User: The target is a bacterial phage-related protein.

Target sequence: MKMKVFIDSRIGSFIDNLSEELQADVWEYIKLLEDNGFTLFPPVFKKLSGHKLWELRPKNVRLLLGKIKDGVVVVVGFYKTTNQTPQRHIKLALERMKLWQTK

Starting minibinder: QDLRRLAAALAALGGSEEDQDDIIEFYLKHLDFFRREFDPEDMSLRELERAKRETERLIREVKRSSPRVRSMFLEYLQDVLEDVKREIEKRRAQ

The predicted pose of the binder on its target:
Amino acid sequence: MKMKVFIDSRIGSFIDNLSEELQADVWEYIKLLEDNGFTLFPPVFKKLSGHKLWELRPKNVRLLLGKIKDGVVVVVGFYKTTNQTPQRHIKLALERMKLWQTK
Amino acid sequence: QDLRRLAAALAALGGSEEDQDDIIEFYLKHLDFFRREFDPEDMSLRELERAKRETERLIREVKRSSPRVRSMFLEYLQDVLEDVKREIEKRRAQ
Repeated sequence: MKMKVFIDSRIGSFIDNLSEELQADVWEYIKLLEDNGFTLFPPVFKKLSGHKLWELRPKNVRLLLGKIKDGVVVVVGFYKTTNQTPQRHIKLALERMKLWQTK
Repeated sequence: QDLRRLAAALAALGGSEEDQDDIIEFYLKHLDFFRREFDPEDMSLRELERAKRETERLIREVKRSSPRVRSMFLEYLQDVLEDVKREIEKRRAQ
């Protein structure tokens, strides 16, 4: 049975503005997550230390996601600029996850 | 099982299966490392120091490996090392 992966509508424009190649990569990685769930493994998928967040890593794009009752939701997307995920993206992801988890 | 899931993940990266053999070999050689969920805040200082040494060793090995192995694993390993080092520094400053 596949994992349900939801996409927060607020990252839609980020995905739409990626090159066609990167958009394809993003959807391939999302399909991997759907097919494998949390058995998906590094380097394509990483837990963020100290947070209940995970990160998909298609090339130079990063997608932050978290658990909800019915699956997972991808809530933030950004271009990688450093080895560490910027705190502003983590903070935004946690805020969005609170909204998803209260519904 | 694990190999099938690895092959599926590597297929998403867009290479031929023959071109992916050294990536698969590296991953399987270090499977215990890659299957481990690293959350440094939940680890003891002794566990953190062991993880630091192991990650540093893997980074050295990756740097000696093919460009495809480096491209696949180096950034992830550097991220793990940085997370572990940060937690060690945090604990020793307390």

Advisor: All structures and binding outcomes here are computed, and none has been measured.

User: In which direction does E41D in the binder push predicted binding?

Advisor: Nowhere; it stays about put. This loop residue rests against target G50 as either acid, so shortening it seems to matter little. The starting sequence remains the working design.

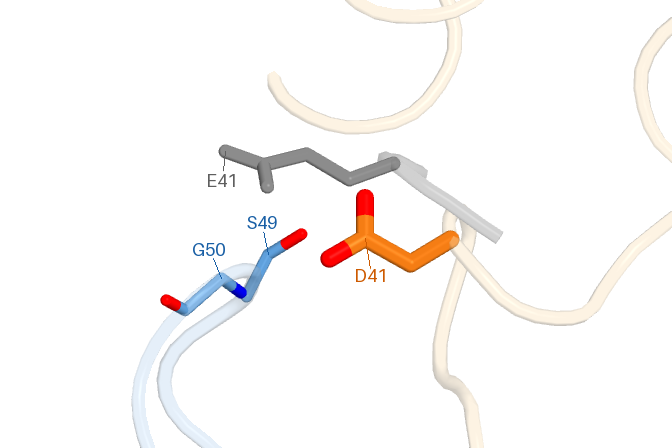
E41D beside target S49 and G50, with the old side chain gray, the new one orange and target residues blue. Throughout, dashed lines are the polar contacts of just the one model drawn; some don't hold up in repeat predictions, and the text doesn't count them.

User: Is predicted binding lower or higher after E41V?

Advisor: Higher. Valine keeps the contact with target G50, while binder E37 loses touch with target K47. Since aspartate brings no gain, this spot may prefer an uncharged side chain. E41V enters the working design.

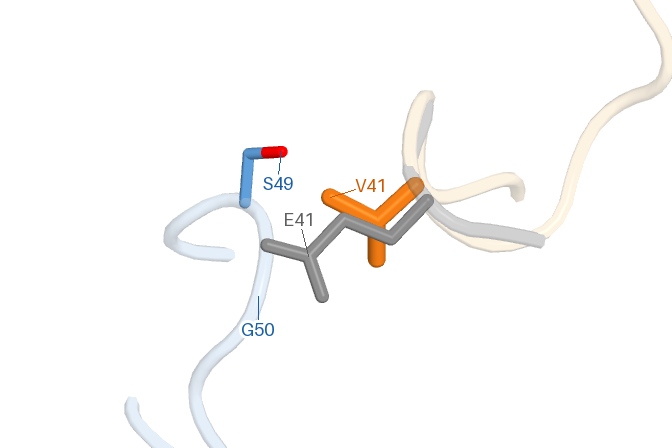
E41V near target S49 and G50.

User: Rate R86T: helps, hurts, or neutral?

Advisor: Neutral, as modelled. The arginine, in binder helix 4, only grazes target Q84, so little is lost when threonine makes no lasting contact. R86 stays.

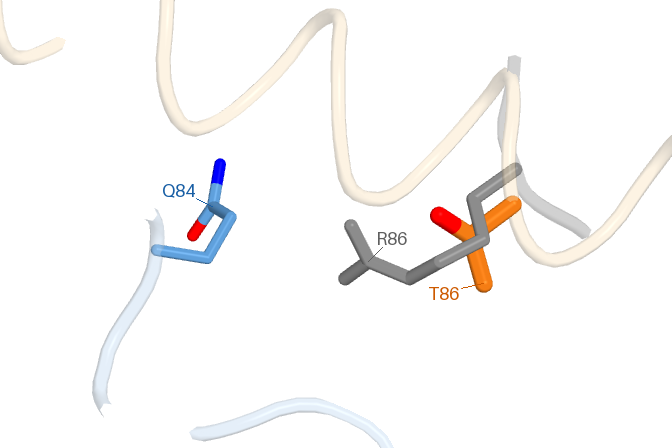
R86T near target Q84.

User: Which way does D39Y push binding?

Advisor: Sharply downward in the prediction. This loop aspartate forms a salt bridge with target K47 and hydrogen bonds to S49 and the G50 backbone. Tyrosine keeps none of that, and binder V41 loses G50 too. A bulky, neutral ring apparently cannot replace a compact carboxylate here, so D39 stays.

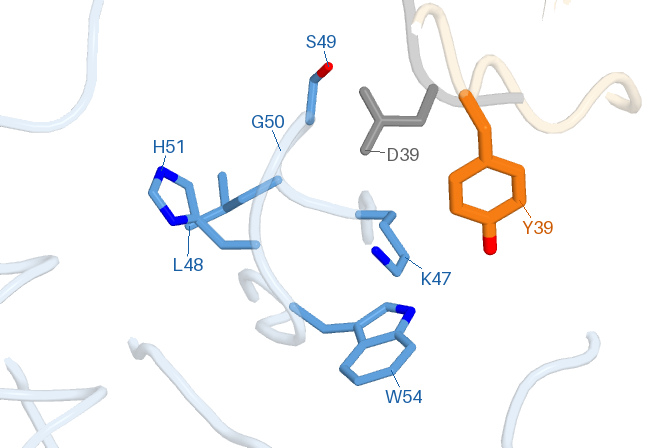
D39Y beside target K47, S49 and G50.

User: Is binding lower or higher after L3V+V41A+E75D+D83E?

Advisor: Neither; it is predicted to be essentially the same. Binder position 3 stays off the target, and A41 trades contact with target G50 for a backbone hydrogen bond to S49. In helix 4, D75 adds target R57 to its salt bridges with R62 and K80, while E83 retains the bridge to K46. Gains and losses may cancel, and the mutant is set aside.

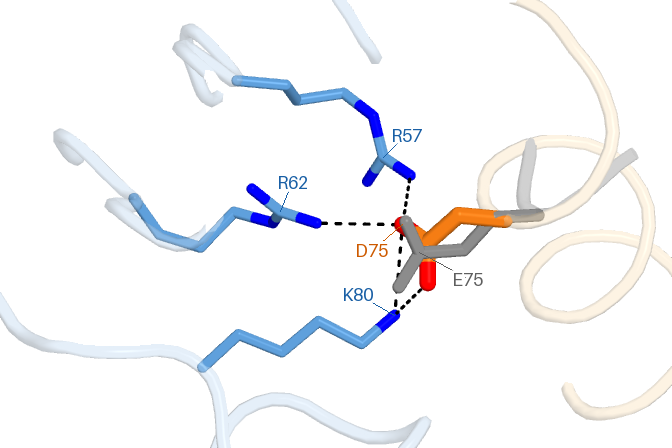
E75D among target R57, R62 and K80.

User: Rate D39L+R86K.

Advisor: It hurts predicted binding badly. Leucine lies against target K47 but offers neither the salt bridge nor the hydrogen bonds. Lysine at 86 brushes target Q84 much as arginine does, making D39L the likelier cause. Neither change is kept.

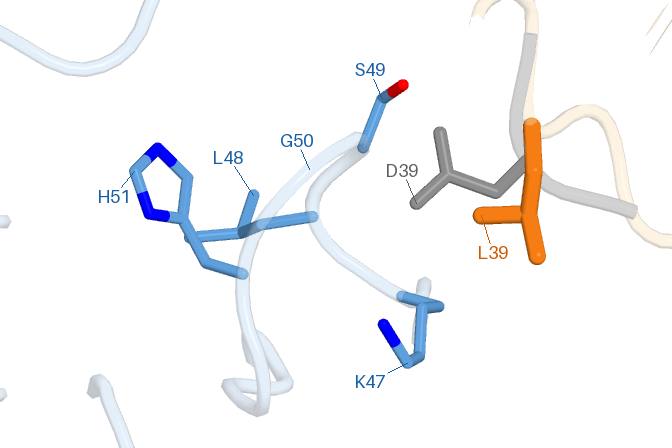
D39L beside target K47, S49 and G50.

User: Where does L13A+Y27E+P40Q+D83G send binding?

Advisor: Far downward in the prediction, with no reliable bound arrangement to inspect. In the working design, L13 in helix 1 meets target Y29 and L32, Y27 in helix 2 meets F41, loop residue P40 touches S49, and D83 pairs with K46. Both nonpolar and charged contacts are at stake, so no single change can be blamed. All are dropped.

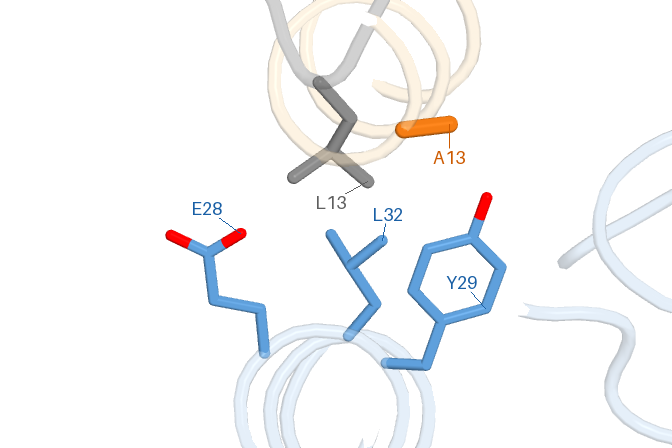
L13A near target E28, Y29 and L32.

User: Is binding lower or higher after L10F+D39N?

Advisor: Much lower, by the prediction. F10 in helix 1 newly reaches target F41. N39 preserves the hydrogen bonds to target S49 and G50 but lacks the charge to pair with K47. Every replacement of D39 loses that salt bridge, suggesting the charge matters, though L10F could contribute here. The working design stands.

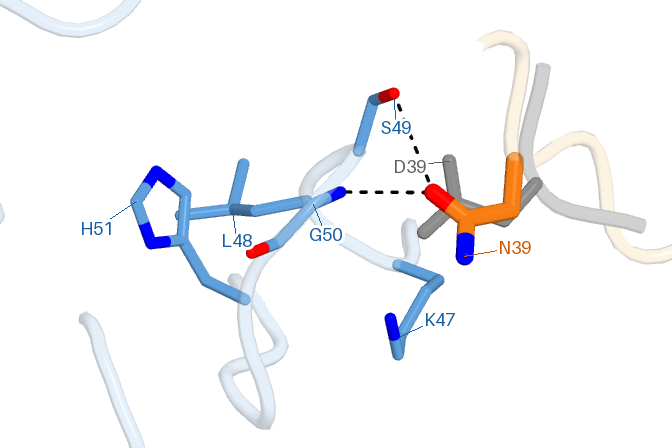
D39N beside target K47, S49 and G50.

User: Does L28K+E75D help, hurt, or do neither?

Advisor: It helps predicted binding, and both changes are kept. Binder position 28, in helix 2, has no lasting target contact either way. The shorter D75 again pairs with target R57 as well as R62 and K80. Binder Y76 now meets R57, D79 pairs with K80, and F34 reaches P42. A better fit to this basic patch is plausible, but E75D also appears in an earlier neutral mutant, so it cannot take sole credit.

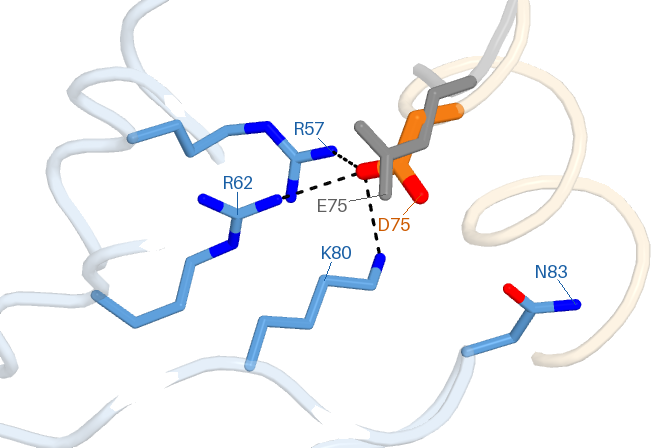
E75D with target R57, R62, K80 and N83.

User: In which direction does G15Y+V62A push binding?

Advisor: Upward in the model, so both join the working design. Neither binder position, 15 in a loop or 62 in helix 3, holds on to the target before or after. The contacts do not explain the gain.

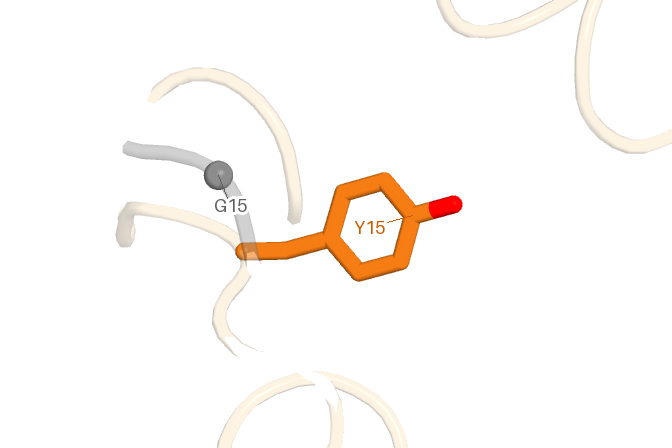
G15Y, with no target residue close enough to draw.

User: Is binding lower or higher after A9I+R35A?

Advisor: Neither; the prediction is about the same. In helix 1, the larger I9 keeps target L32 and swaps F41 for N36, while binder M72 picks up F41. R35 has no persistent contact to lose in the working design. This looks like an even exchange, and it is not adopted.

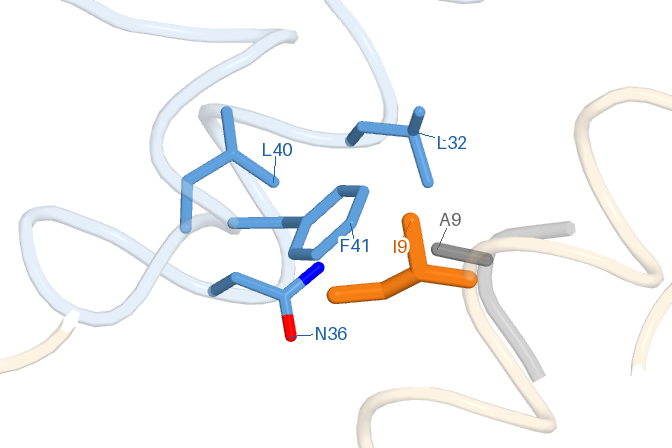
A9I among target L32, N36, L40 and F41.

User: How does P40V rate?

Advisor: Neutral for predicted binding. Proline only skims target S49. With valine, the binder backbone at 38 and 40 hydrogen bonds to that serine, but D39 loses its own bond to it and D83 loses touch with it. S49 seems simply to switch partners, and P40 stays.

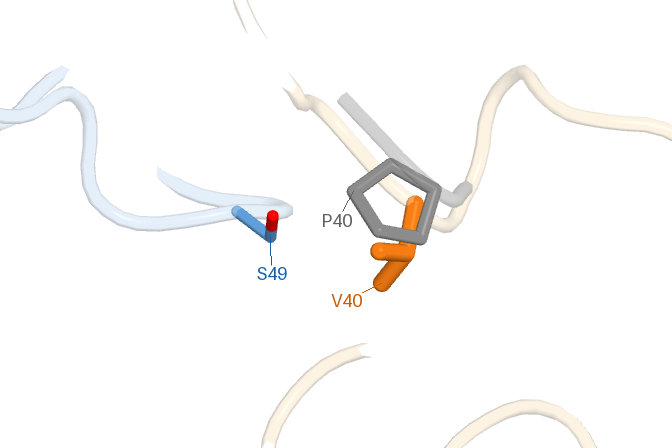
P40V beside target S49.

User: Which way does E82A move binding?

Advisor: Nowhere much, as computed. This helix 4 position goes from grazing target Q84 to grazing N83, and binder D79 gains a hydrogen bond to N83. The glutamate appears dispensable, but the working design is unchanged.

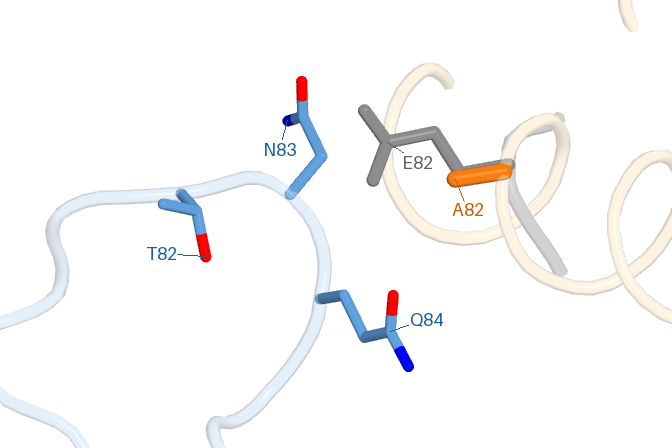
E82A near target T82, N83 and Q84.

User: Is binding lower or higher after R5V+A9Y+D79P+V80G?

Advisor: Far lower in the model. V5 forfeits the arginine's hydrogen bond to target T39, although Y9 spreads over L32, N36, L40 and F41. P79 gives up salt bridges to target R57 and K80, while position 80 still just brushes K46. Adjacent proline and glycine may also destabilize helix 4. The causes cannot be separated, and nothing is kept.

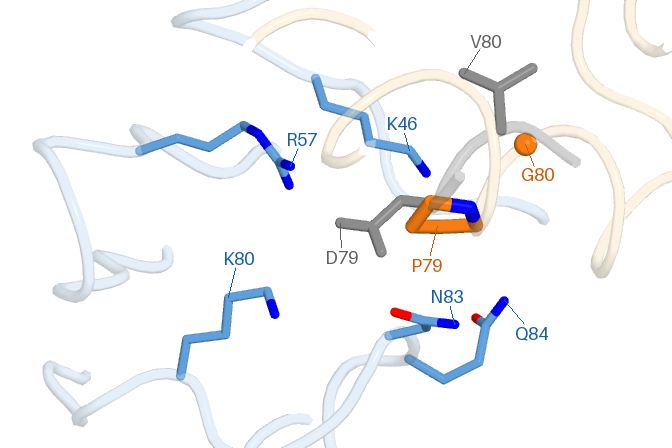
D79P+V80G near target K46, R57, K80, N83 and Q84.

User: Rate E49R+R68A+M72F+E82A.

Advisor: It helps in the prediction and becomes the working design. Binder positions 49 and 68, in helices 3 and 4, make no lasting target contact. F72 extends methionine's contact with target P43 to V44, though binder Y27 loses F41. E82A is neutral alone, so the ring's fit on this nonpolar patch is a plausible explanation, but no mutant isolates it.

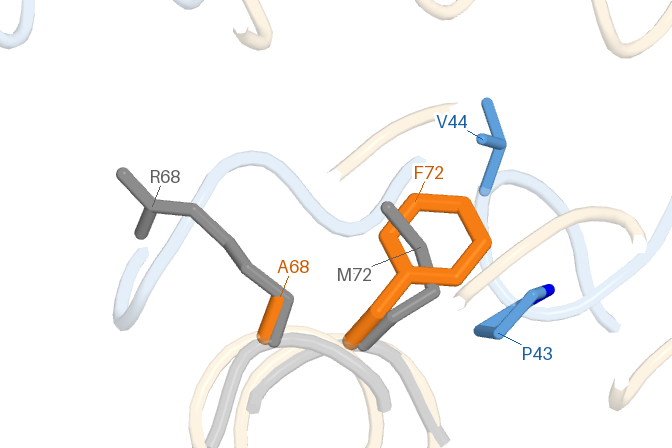
M72F and R68A, with target P43 and V44.

User: In which direction does R46E+F72Y push binding?

Advisor: Downward, according to the model. Y72 holds target P43 but loses V44, perhaps because a hydroxyl suits that surface poorly. Binder position 46 in helix 3 stays off the target, though its charge reversal could act indirectly. Both are dropped.

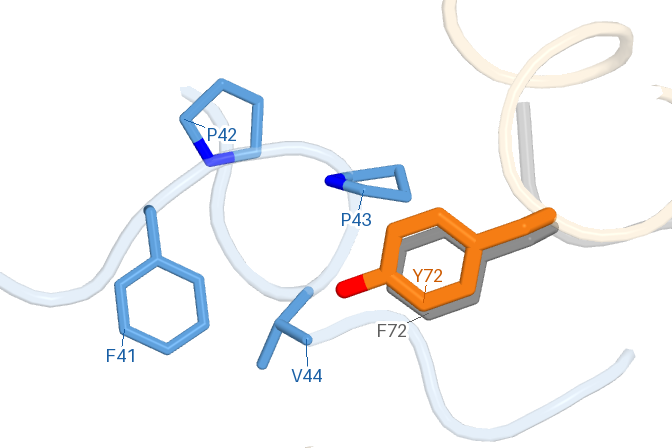
F72Y beside target F41, P42, P43 and V44.

User: Is binding lower or higher after F73S+V80F?

Advisor: Lower, as predicted from the model. Small, polar S73 gives up the ring's contact with target P43, and F80 only grazes K46, as valine does. Binder Y27 gains target F41 and P42, while D79 loses its hydrogen bond to N83. Less cover for P43 may explain the decline. Neither change is carried forward.

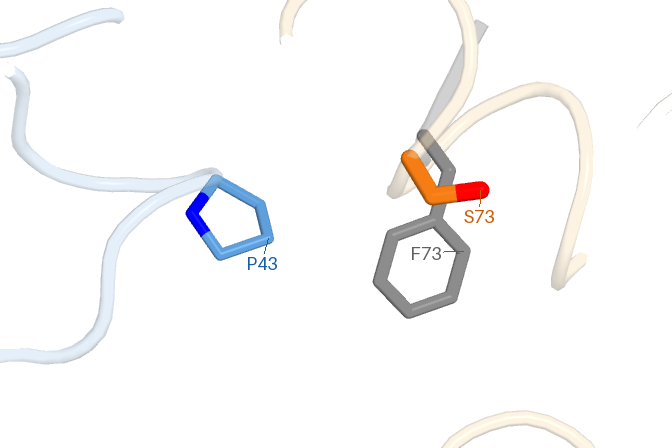
F73S beside target P43.

User: Rate A12Y+Y76Q.

Advisor: It hurts predicted binding greatly. Y12 in helix 1 adds contact with target E28, K31 and L32. In helix 4, Y76 lies against target P42, P43, K46 and R57; glutamine still reaches them, hydrogen bonding to R57 and the P42 backbone, but lacks the broad aromatic face. Binder D79 also loses its bonds to K80 and N83. The mutant is discarded.

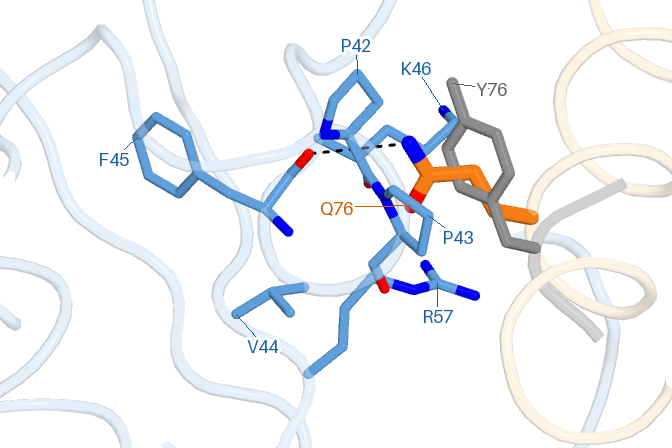
Y76Q among target P42, P43, K46 and R57.

User: Where does Y76Q+A82L send binding?

Advisor: Steeply downward in the prediction, so it is not kept. L82 settles against target Q84, while Q76 makes the same hydrogen bonds and D79 again loses its bonds to K80 and N83. Y76Q is common to both mutants, suggesting that polar bonds cannot replace the ring, although it is never tried alone.

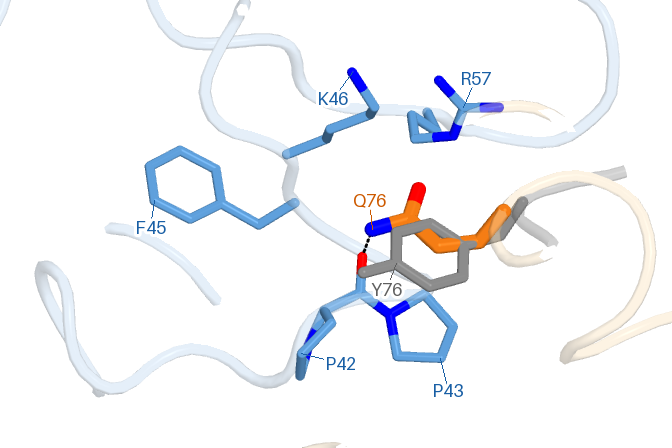
Y76Q with target P42, P43, F45, K46 and R57.

User: Which design is best overall, and what does this target want?

Advisor: The best carries G15Y+L28K+E41V+E49R+V62A+R68A+M72F+E75D+E82A. It is predicted to bind far better than the start, with a confidently modelled interface.

Final sequence: QDLRRLAAALAALGYSEEDQDDIIEFYKKHLDFFRREFDPVDMSLRELRRAKRETERLIREAKRSSPAVRSFFLDYLQDVLADVKREIEKRRAQ

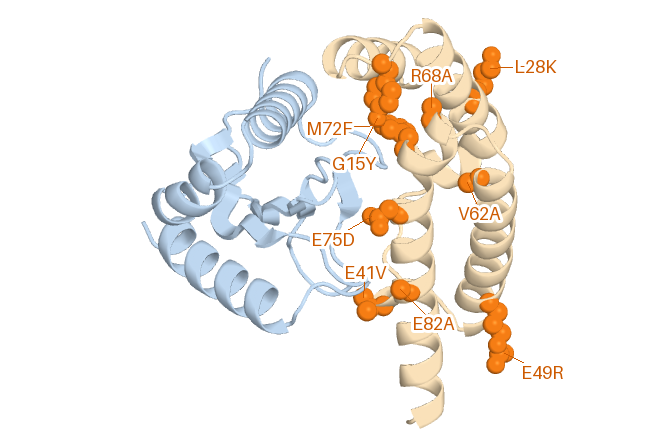
The final complex, with the target pale blue, the binder pale orange and side chains that differ from the start as orange spheres.

The predictions favor acids facing the target's basic residues. Binder D39 has the clearest support, pairing with K47 and hydrogen bonding to S49 and G50. Along helix 4, binder D75 and D79 engage the R57, R62 and K80 patch, and D83 pairs with K46. Near target G50, valine at binder position 41 is preferred to an acid.

They also favor aromatic rings at binder positions 72, 73 and 76 over the target's P42 to V44 stretch, though that evidence comes from combined changes. Binder L6, A9 and L13 add nonpolar contact around target Y29, L32 and F41. Positions 40, 82 and 86 look more forgiving.

The predictions argue against removing the charge at binder position 39, trading the rings at 73 or 76 for smaller polar groups, and probably adding a hydroxyl at 72 or helix-breaking residues within helix 4.